Mutations in a nanobody designed against a Chryseobacterium LysM protein

The target was the peptidoglycan-binding protein LysM from Chryseobacterium, possibly a single domain of it. The site was a largely polar surface formed mostly by strands and loops, with a short helical stretch at one edge. All structures and outcomes below were predicted by modelling, and none was checked by experiment.

Target sequence: MKQFLLTALALVAFATSKAQQVKLNVILKPIQTLVVNDEQKTVNLEYSTTNDYLNGVGKTNQDHLTIYSTGGFQVKVKANNANMQLAGKTMAVNTVKLTASAGSQALSNASYQSDLSLTASETTLVSSSNGAVNKNVSVKYQGAGANAYIDNYVPNQNPSTYTADLVYSIVSA

Starting nanobody sequence: QVQLQESGGGLVQAGGSLRLSCAASGSVSNIDEMGWYRQAPGKQREFVAISTSTLNSYAGSVKGRFTISRDNAKNTVYLQMNSLEPEDTAVYYCNVFVDKHNYWGQGTQVTVSA

Computed backbone of the complex, before any changes:
């Protein structure tokens, strides 16, 4: 009868195992890329009829821009100069309007500007609070109507061509 | 010359529906694009929907609620607006692009009350 007490005192020594900790760092770096469609890097607005001068001339470039962005962003556009020049005549870039619309792979939550005047300073054409994975934006270029260019033809230069270089940029927002 | 006649705007309660119409007349043959844009007070005009020969596309904020459609025989574009929200309150503008010329309508007011 005295040996059963010794077996009842075999306390299970719970080895206190310390929890092992591993620090996991998921490190995210920003990406913003903007690609202009290679087939659309020249835009020609040709005025050849009275209706062209009266109503203006436009060109829609479907899927003109492709965007990859970590988080929200703004797409901005500017011209190289406020005025285009030909033989002593000037054409202001702000007579040219840009209208953005959803492309074939549409942004999920974006604001698109319409009738945005081109300027020599960056102006926001598209903004989004969300990121984008290879999403597209279409852009319509519109020259002025109302005979605004009637005095821009240069005598003895047929055609009279005014040129601007446009720069598209993307910034995190 | 092309003239645009917009109709179908008005006052509606949140959750309601409206159907906008825009008929193009005049020198119209083979309209390239028809679309809808909107301008809320104090904001710039923004894209809503576009119909081209190859696709219909929508702003993300209206996708699934708004549907653009065309009747090419009548040179008319429609915007069916369902599940309207107070944030949809704006002047809605029709846009038509035909033979390289761009035309805007005068706008129709849509007001969505809470």
């Amino acid at each position: 009868m005295k040996q059963f007490l010794l077996t009842a005192l075999a306390l299970v020594a719970f080895a206190t195992s310390k929890a092992q900790q591993v620090k996991l760092n998921v490190i995210l770096k920003p990406i913003q890329t903007l690609v202009v469609n290679d087939e659309q890097k020249t835009v020609n607005l040709e005025y050849s009829t009275t209706n062209d001068y009266l109503n203006g001339v436009g060109k829609t470039n479907q899927d003109h821009l492709t965007i990859y962005s970590t988080g929200g962003f703004q797409v901005k556009v500017k011209a190289n100069n406020a005025n285009m020049q030909l033989a002593g005549k000037t054409m202001a870039v702000n007579t040219v309007k840009l209208t953005a619309s959803a492309g074939s792979q549409a942004l999920s939550n974006a604001s698109y500007q319409s009738d945005l005047s081109l300027t020599a300073s960056e102006t926001t054409l598209v903004s989004s609070s969300n990121g984008a994975v290879n999403k597209n934006v279409s852009v319509k270029y519109q020259g002025a109507g109302a005979n605004a260019y009637i005095d821009n033809y240069v005598p003895n230069q047929n055609p009279s061509t005014y040129t601007a270089d446009l720069v598209y940029s993307i910034v995190s927002a | 010359q092309v003239q645009l006649q917009e109709s179908g705007g008005g006052l509606v309660q949140a959750g309601g529906s409206l159907r906008l119409s825009c008929a193009a007349s005049g020198s119209v043959s083979n309209i390239d694009e028809m679309g809808w844009y909107r301008q809320a007070p104090g904001k710039q005009r923004e894209f809503v929907a576009i119909s081209t020969s190859t696709l219909n596309s929508y702003a993300g904020s209206v996708k699934g609620r708004f549907t653009i459609s065309r009747d090419n025989a009548k040179n008319t574009v429609y915007l069916q607006m369902n599940s309207l929200e107070p944030e949809d309150t704006a002047v809605y503008y029709c846009n038509v692009f035909v033979d390289k010329h761009n035309y805007w309508g005068q706008g129709t007011q849509v007001t969505v009350s809470a």

Residues were numbered sequentially along each chain, not by an antibody scheme. In the starting design, the nanobody's CDR3 lay across target residues N51, D52, N55, V57, G58 and K140. CDR2 met target Q62 and A102 to S104, while E33 of CDR1 reached target T60 and K140. The framework also took part, with F47 against target S101, A102 and Y112, and R45 paired with target D115. Each step mutated the working design, meaning the best nanobody so far, and was compared with it.

The first step changed H to T at position 101, in CDR3, and the variant was predicted to bind about as tightly as before. Histidine had rested against target N51 and N55 and hydrogen-bonded to D52, whereas the shorter threonine made no lasting contact. The nanobody also adopted a different pose, so this tie did not show that the position was unimportant. The starting sequence remained the working design.

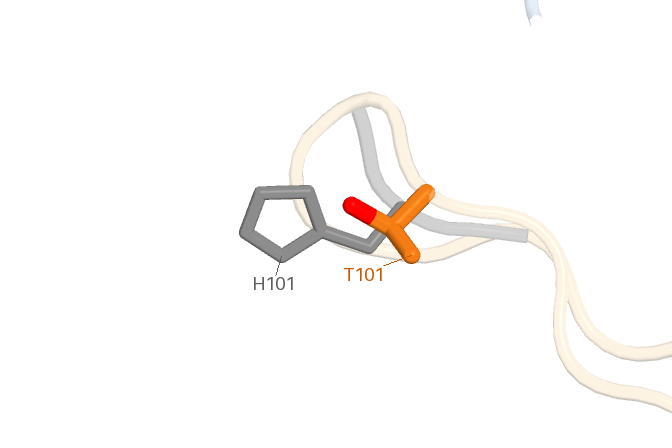
H to T at position 101, with the old binder laid onto the new pose, the old side chain in gray and the new in orange; target residues, blue in the close-ups, are too distant to be drawn here. Each close-up shows one of several predicted models, with close polar atoms joined by dashes; some don't hold up in repeat predictions, and the text doesn't count them.

Next, F to V at position 97, also in CDR3, gave a nanobody predicted to bind much more weakly. Phenylalanine had lain against target G58 and K140, and with valine the complex could not be placed reliably. Glycine leaves the backbone exposed and lysine has a long hydrocarbon stem, so both can accommodate a nonpolar partner. Valine was probably too short to cover them. The mutation was dropped.

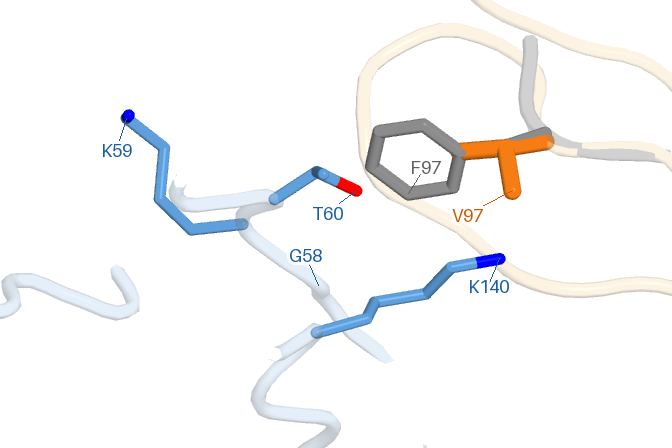
F to V at position 97, with the variant laid onto the earlier pose beside target G58, K59, T60 and K140.

With L to M at position 55, in CDR2, the nanobody was predicted to bind more tightly. Leucine had touched only target S104, while methionine kept that contact and extended to Q62 and G103. Its longer, unbranched side chain may have followed this surface more closely. M55 entered the working design.

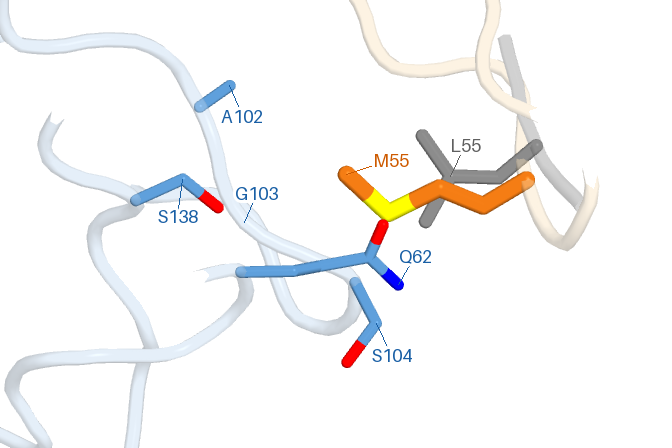
L to M at position 55, with target Q62, A102, G103, S104 and S138.

The neighbouring mutation, T to V at position 54, was predicted to weaken binding. The threonine had hydrogen-bonded to target Q62. Valine is similar in shape but has no hydroxyl, and it ended up against target T119 in an altered pose. This suggested that the bond to Q62 helped hold CDR2 in place, and threonine was kept.

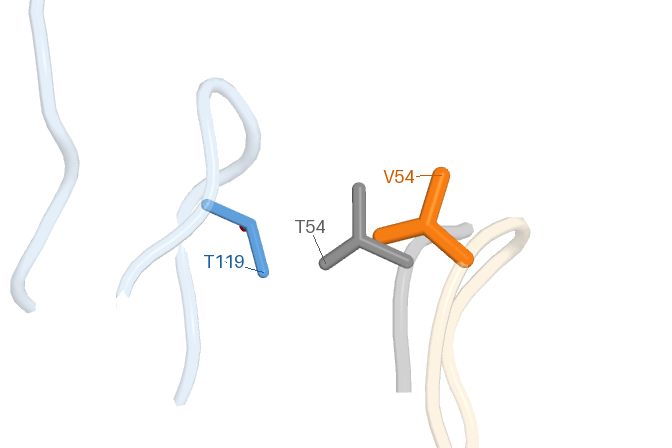
T to V at position 54, with the old binder laid onto the new pose and target T119 drawn.

In CDR1, E to L at position 33 produced a variant expected to bind far more weakly. Glutamate had packed against target T60, hydrogen-bonded to it and formed a salt bridge with K140. The leucine variant had no dependable pose. A purely nonpolar side chain may have been a poor neighbour for the hydroxyl and amine there, though the result did not show which interaction mattered. E33 stayed.

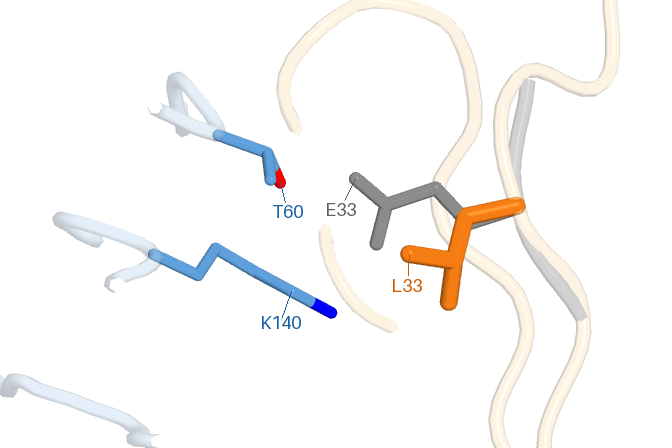
E to L at position 33, with the variant laid onto the earlier pose beside target T60 and K140.

The following step combined F to L at position 97 with H to Y at position 101, and tighter binding was predicted. Leucine preserved the packing against target G58 and K140, consistent with its greater reach than valine. Tyrosine retained the histidine's contacts with target N51, N55 and D52, and added packing against D52 and a hydrogen bond to its backbone. A large ring ending in a hydroxyl plausibly suited this polar helical patch, but the two mutations were not separated. Both were carried forward.

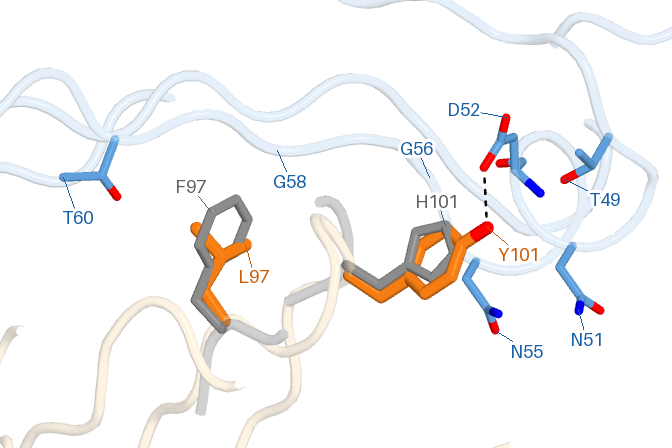
H to Y at position 101 and F to L at position 97, with target T49, N51, D52, N55, G56, G58 and T60.

After N to D at position 102, in CDR3, the nanobody was predicted to bind much more weakly. Asparagine had packed against and hydrogen-bonded to target K140 and Q142. Aspartate stayed in touch with both and made a salt bridge with K140. Elsewhere, however, binder L97 lost its contact with K140, and binder W104 lost its hydrogen bond to target D115. The new charge may have drawn the lysine out of a better arrangement, or been costly to bury. Asparagine was retained.

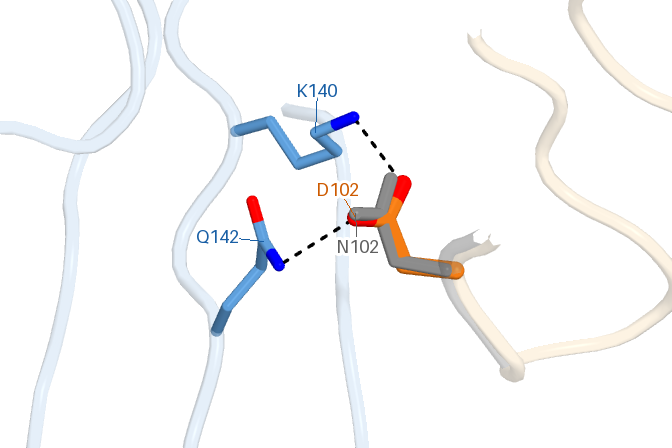
N to D at position 102, with target K140 and Q142.

One step then introduced E to S at position 33, L to Y at position 97 and Y to L at position 101. Far weaker binding was predicted, and no reliable complex emerged. Serine removed the charge near target K140, tyrosine brought bulk and a hydroxyl to target G58, and leucine could not hydrogen-bond to target D52. Any of these could have contributed, and none was kept.

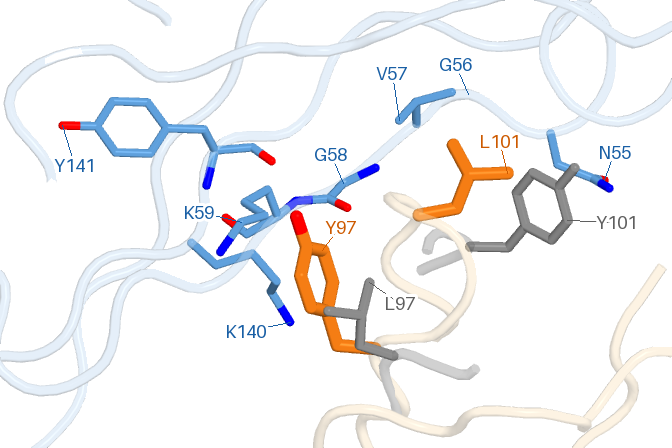
L to Y at position 97 and Y to L at position 101, with the variant laid onto the earlier pose beside target N55 to K59, K140 and Y141.

Pairing I to E at position 50, in CDR2, with Y to H at position 101 gave a design predicted to bind much more weakly. Its pose was uncertain. Isoleucine had packed against target S101, and histidine gave up the tyrosine's fuller coverage of target D52. Because earlier designs had tolerated histidine, burying a charge at position 50 was the likelier problem, although it was not tested alone. The working design was unchanged.

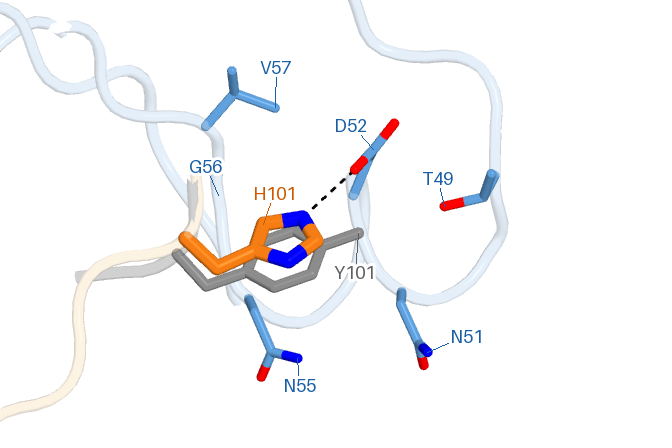
Y to H at position 101, with target T49, N51, D52, N55, G56 and V57.

For Y to D at position 58, in CDR2, predicted binding was essentially unchanged. Both residues only grazed target A102 and A106, which may explain why so large a chemical change mattered little. Binder N102 lost its hydrogen bond to target Q142 without evident cost. The mutation was not adopted at this step.

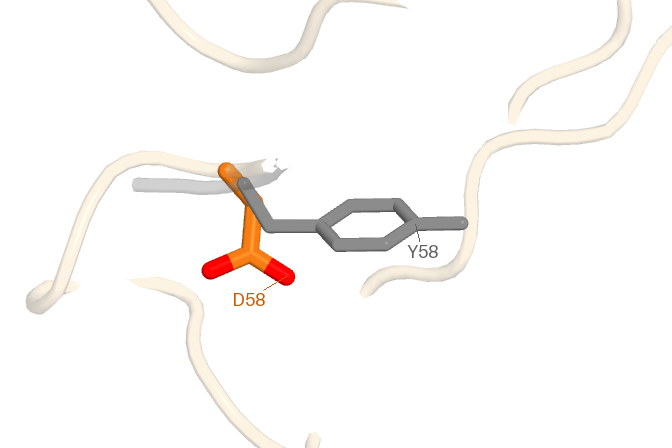
Y to D at position 58, with no target residue near enough to be drawn.

The next variant carried E to Y at position 33, M to F at position 55 and Y to A at position 101, and it was predicted to bind far more weakly. It could not be positioned with confidence. Rigid rings replaced the flexible side chains facing target T60 and the Q62, G103 and S104 patch, while alanine removed the ring that had covered target N51, D52 and N55. The loss could not be assigned to one mutation, and all were discarded.

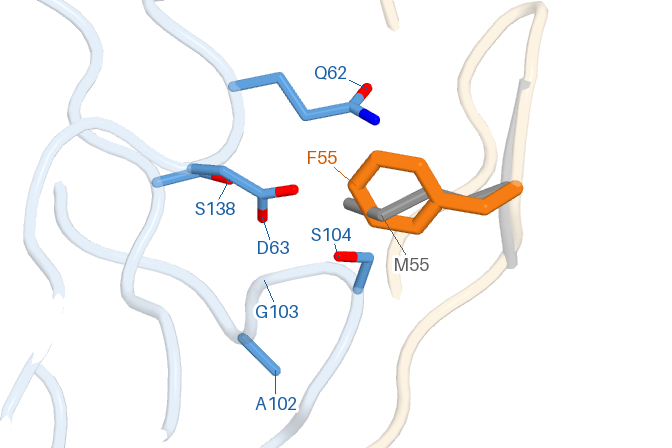
M to F at position 55, with the variant laid onto the earlier pose beside target Q62, D63, A102, G103, S104 and S138.

Changing S to R at position 57, in CDR2, led to much weaker predicted binding. Arginine kept the serine's packing against target A102 and its hydrogen bond to the G103 backbone, and also packed against G103 and S104. Yet binder T52 and T54 both lost their hydrogen bonds to target Q62, and binder M55 left G103. The bulky, charged side chain appeared to gain its contacts by displacing the rest of the loop. Serine stayed in the working design.

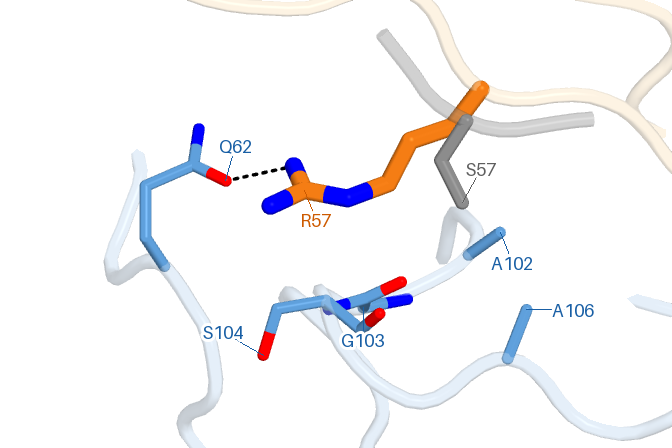
S to R at position 57, with target Q62, A102, G103, S104 and A106.

With Y to Q at position 101 as the only mutation, the nanobody was predicted to bind far more weakly. The tyrosine had covered target N51, D52 and N55 and bonded to D52, and the glutamine variant yielded no trustworthy pose. Since glutamine can also form hydrogen bonds, the ring's shape and reach probably mattered in this pose. Threonine had been tolerated earlier, but in another background and with the nanobody repositioned. Y101 was kept.

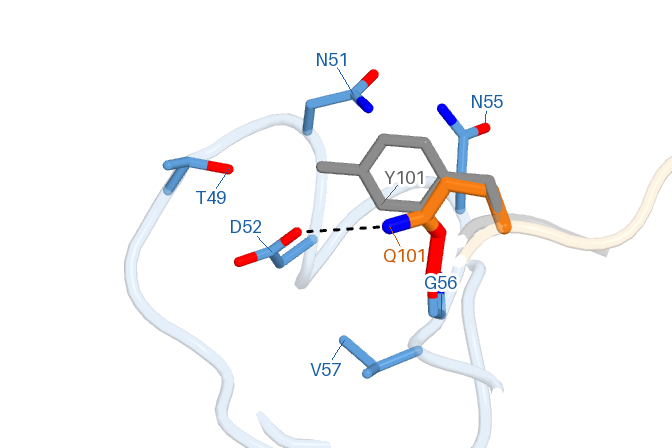
Y to Q at position 101, with target T49, N51, D52, N55, G56 and V57.

A further step joined T to I at position 52, L to D at position 97 and Y to F at position 101. The product was expected to bind much more weakly, and its placement was unresolved. The mutations removed the hydroxyls that had bonded to target Q62 and D52, and put a charge where leucine had packed against target G58 and K140. Their separate effects were unknown, and none was carried forward.

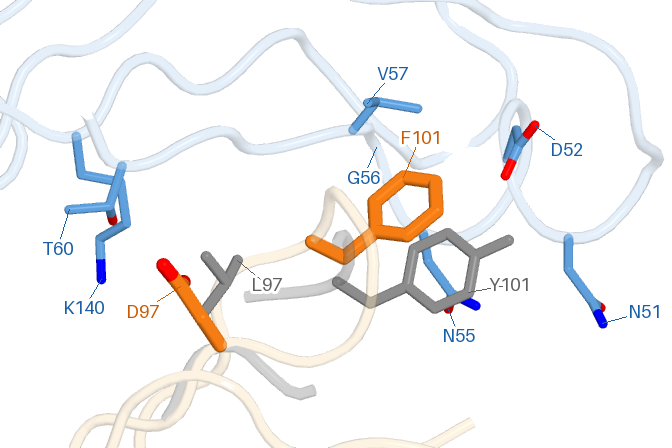
Y to F at position 101 and L to D at position 97, with the variant laid onto the earlier pose beside target N51, D52, N55, G56, V57, T60 and K140.

The mutation Y to N at position 103, in CDR3, left predicted binding about the same. Tyrosine had only brushed target N55, and asparagine made no persistent contact. The position seemed peripheral to the interface, and the working design kept its tyrosine.

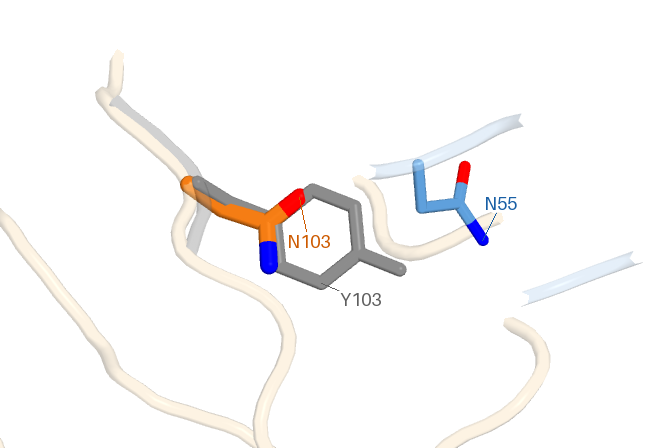
Y to N at position 103, with target N55.

Together, S to Q at position 57, Y to D at position 58 and L to F at position 97 gave a nanobody predicted to bind more tightly. Glutamine exchanged the serine's contacts with target A102 and G103 for a hydrogen bond to the S104 backbone and packing against A106. Unlike arginine, it left the CDR2 bonds to target Q62 intact. The restored phenylalanine spread over target K59 and T60 as well as G58 and K140, while binder D58 remained marginal.

Elsewhere in the framework, binder R45 gained packing against target S114 and binder Y37 lost it. Binder E33 lost its hydrogen bond to target T60 and its salt bridge with K140, so neither was indispensable in this background. As D58 had been neutral alone, the gain probably came from Q57, F97 or both. All three mutations were retained.

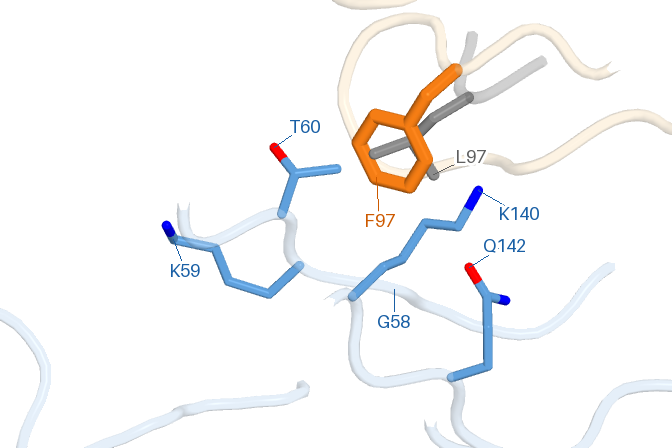
L to F at position 97, with target G58, K59, T60, K140 and Q142.

This last variant was the best overall. It had a confidently modelled interface and was predicted to bind much more tightly than the start, from which it differed by M55, Q57, D58 and Y101.

Final nanobody sequence: QVQLQESGGGLVQAGGSLRLSCAASGSVSNIDEMGWYRQAPGKQREFVAISTSTMNQDAGSVKGRFTISRDNAKNTVYLQMNSLEPEDTAVYYCNVFVDKYNYWGQGTQVTVSA

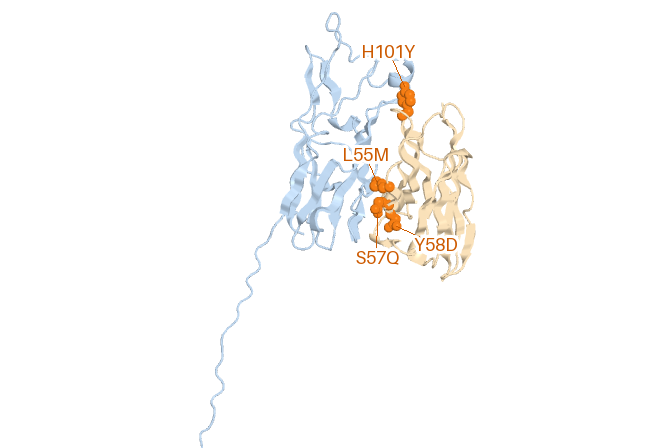
The whole final complex, with the target in pale blue, the binder in pale orange and the side chains that differ from the start as orange spheres.

The predictions favored a CDR3 with a sizeable nonpolar residue, F or L, at position 97 over target G58 and K140, tyrosine at 101 against target N51, D52 and N55, and neutral asparagine at 102 beside target K140. In CDR2 they favored threonine hydroxyls directed at target Q62 from position 54 and probably 52, flexible methionine at 55, and a neutral polar residue at 57 bonded to the target backbone. Glutamate at 33, beside target T60, was never replaced successfully. Binder Y37, R45, F47, N95 and K100 also supported the modelled interface but were not varied, while positions 58 and 103 tolerated the changes tried.

The predictions disfavored valine at binder positions 54 and 97, leucine at 33, glutamine at 101, and new charges at 57, 102 and possibly 50. On this target, an added contact or salt bridge was not favored when it came at the expense of the surrounding interactions.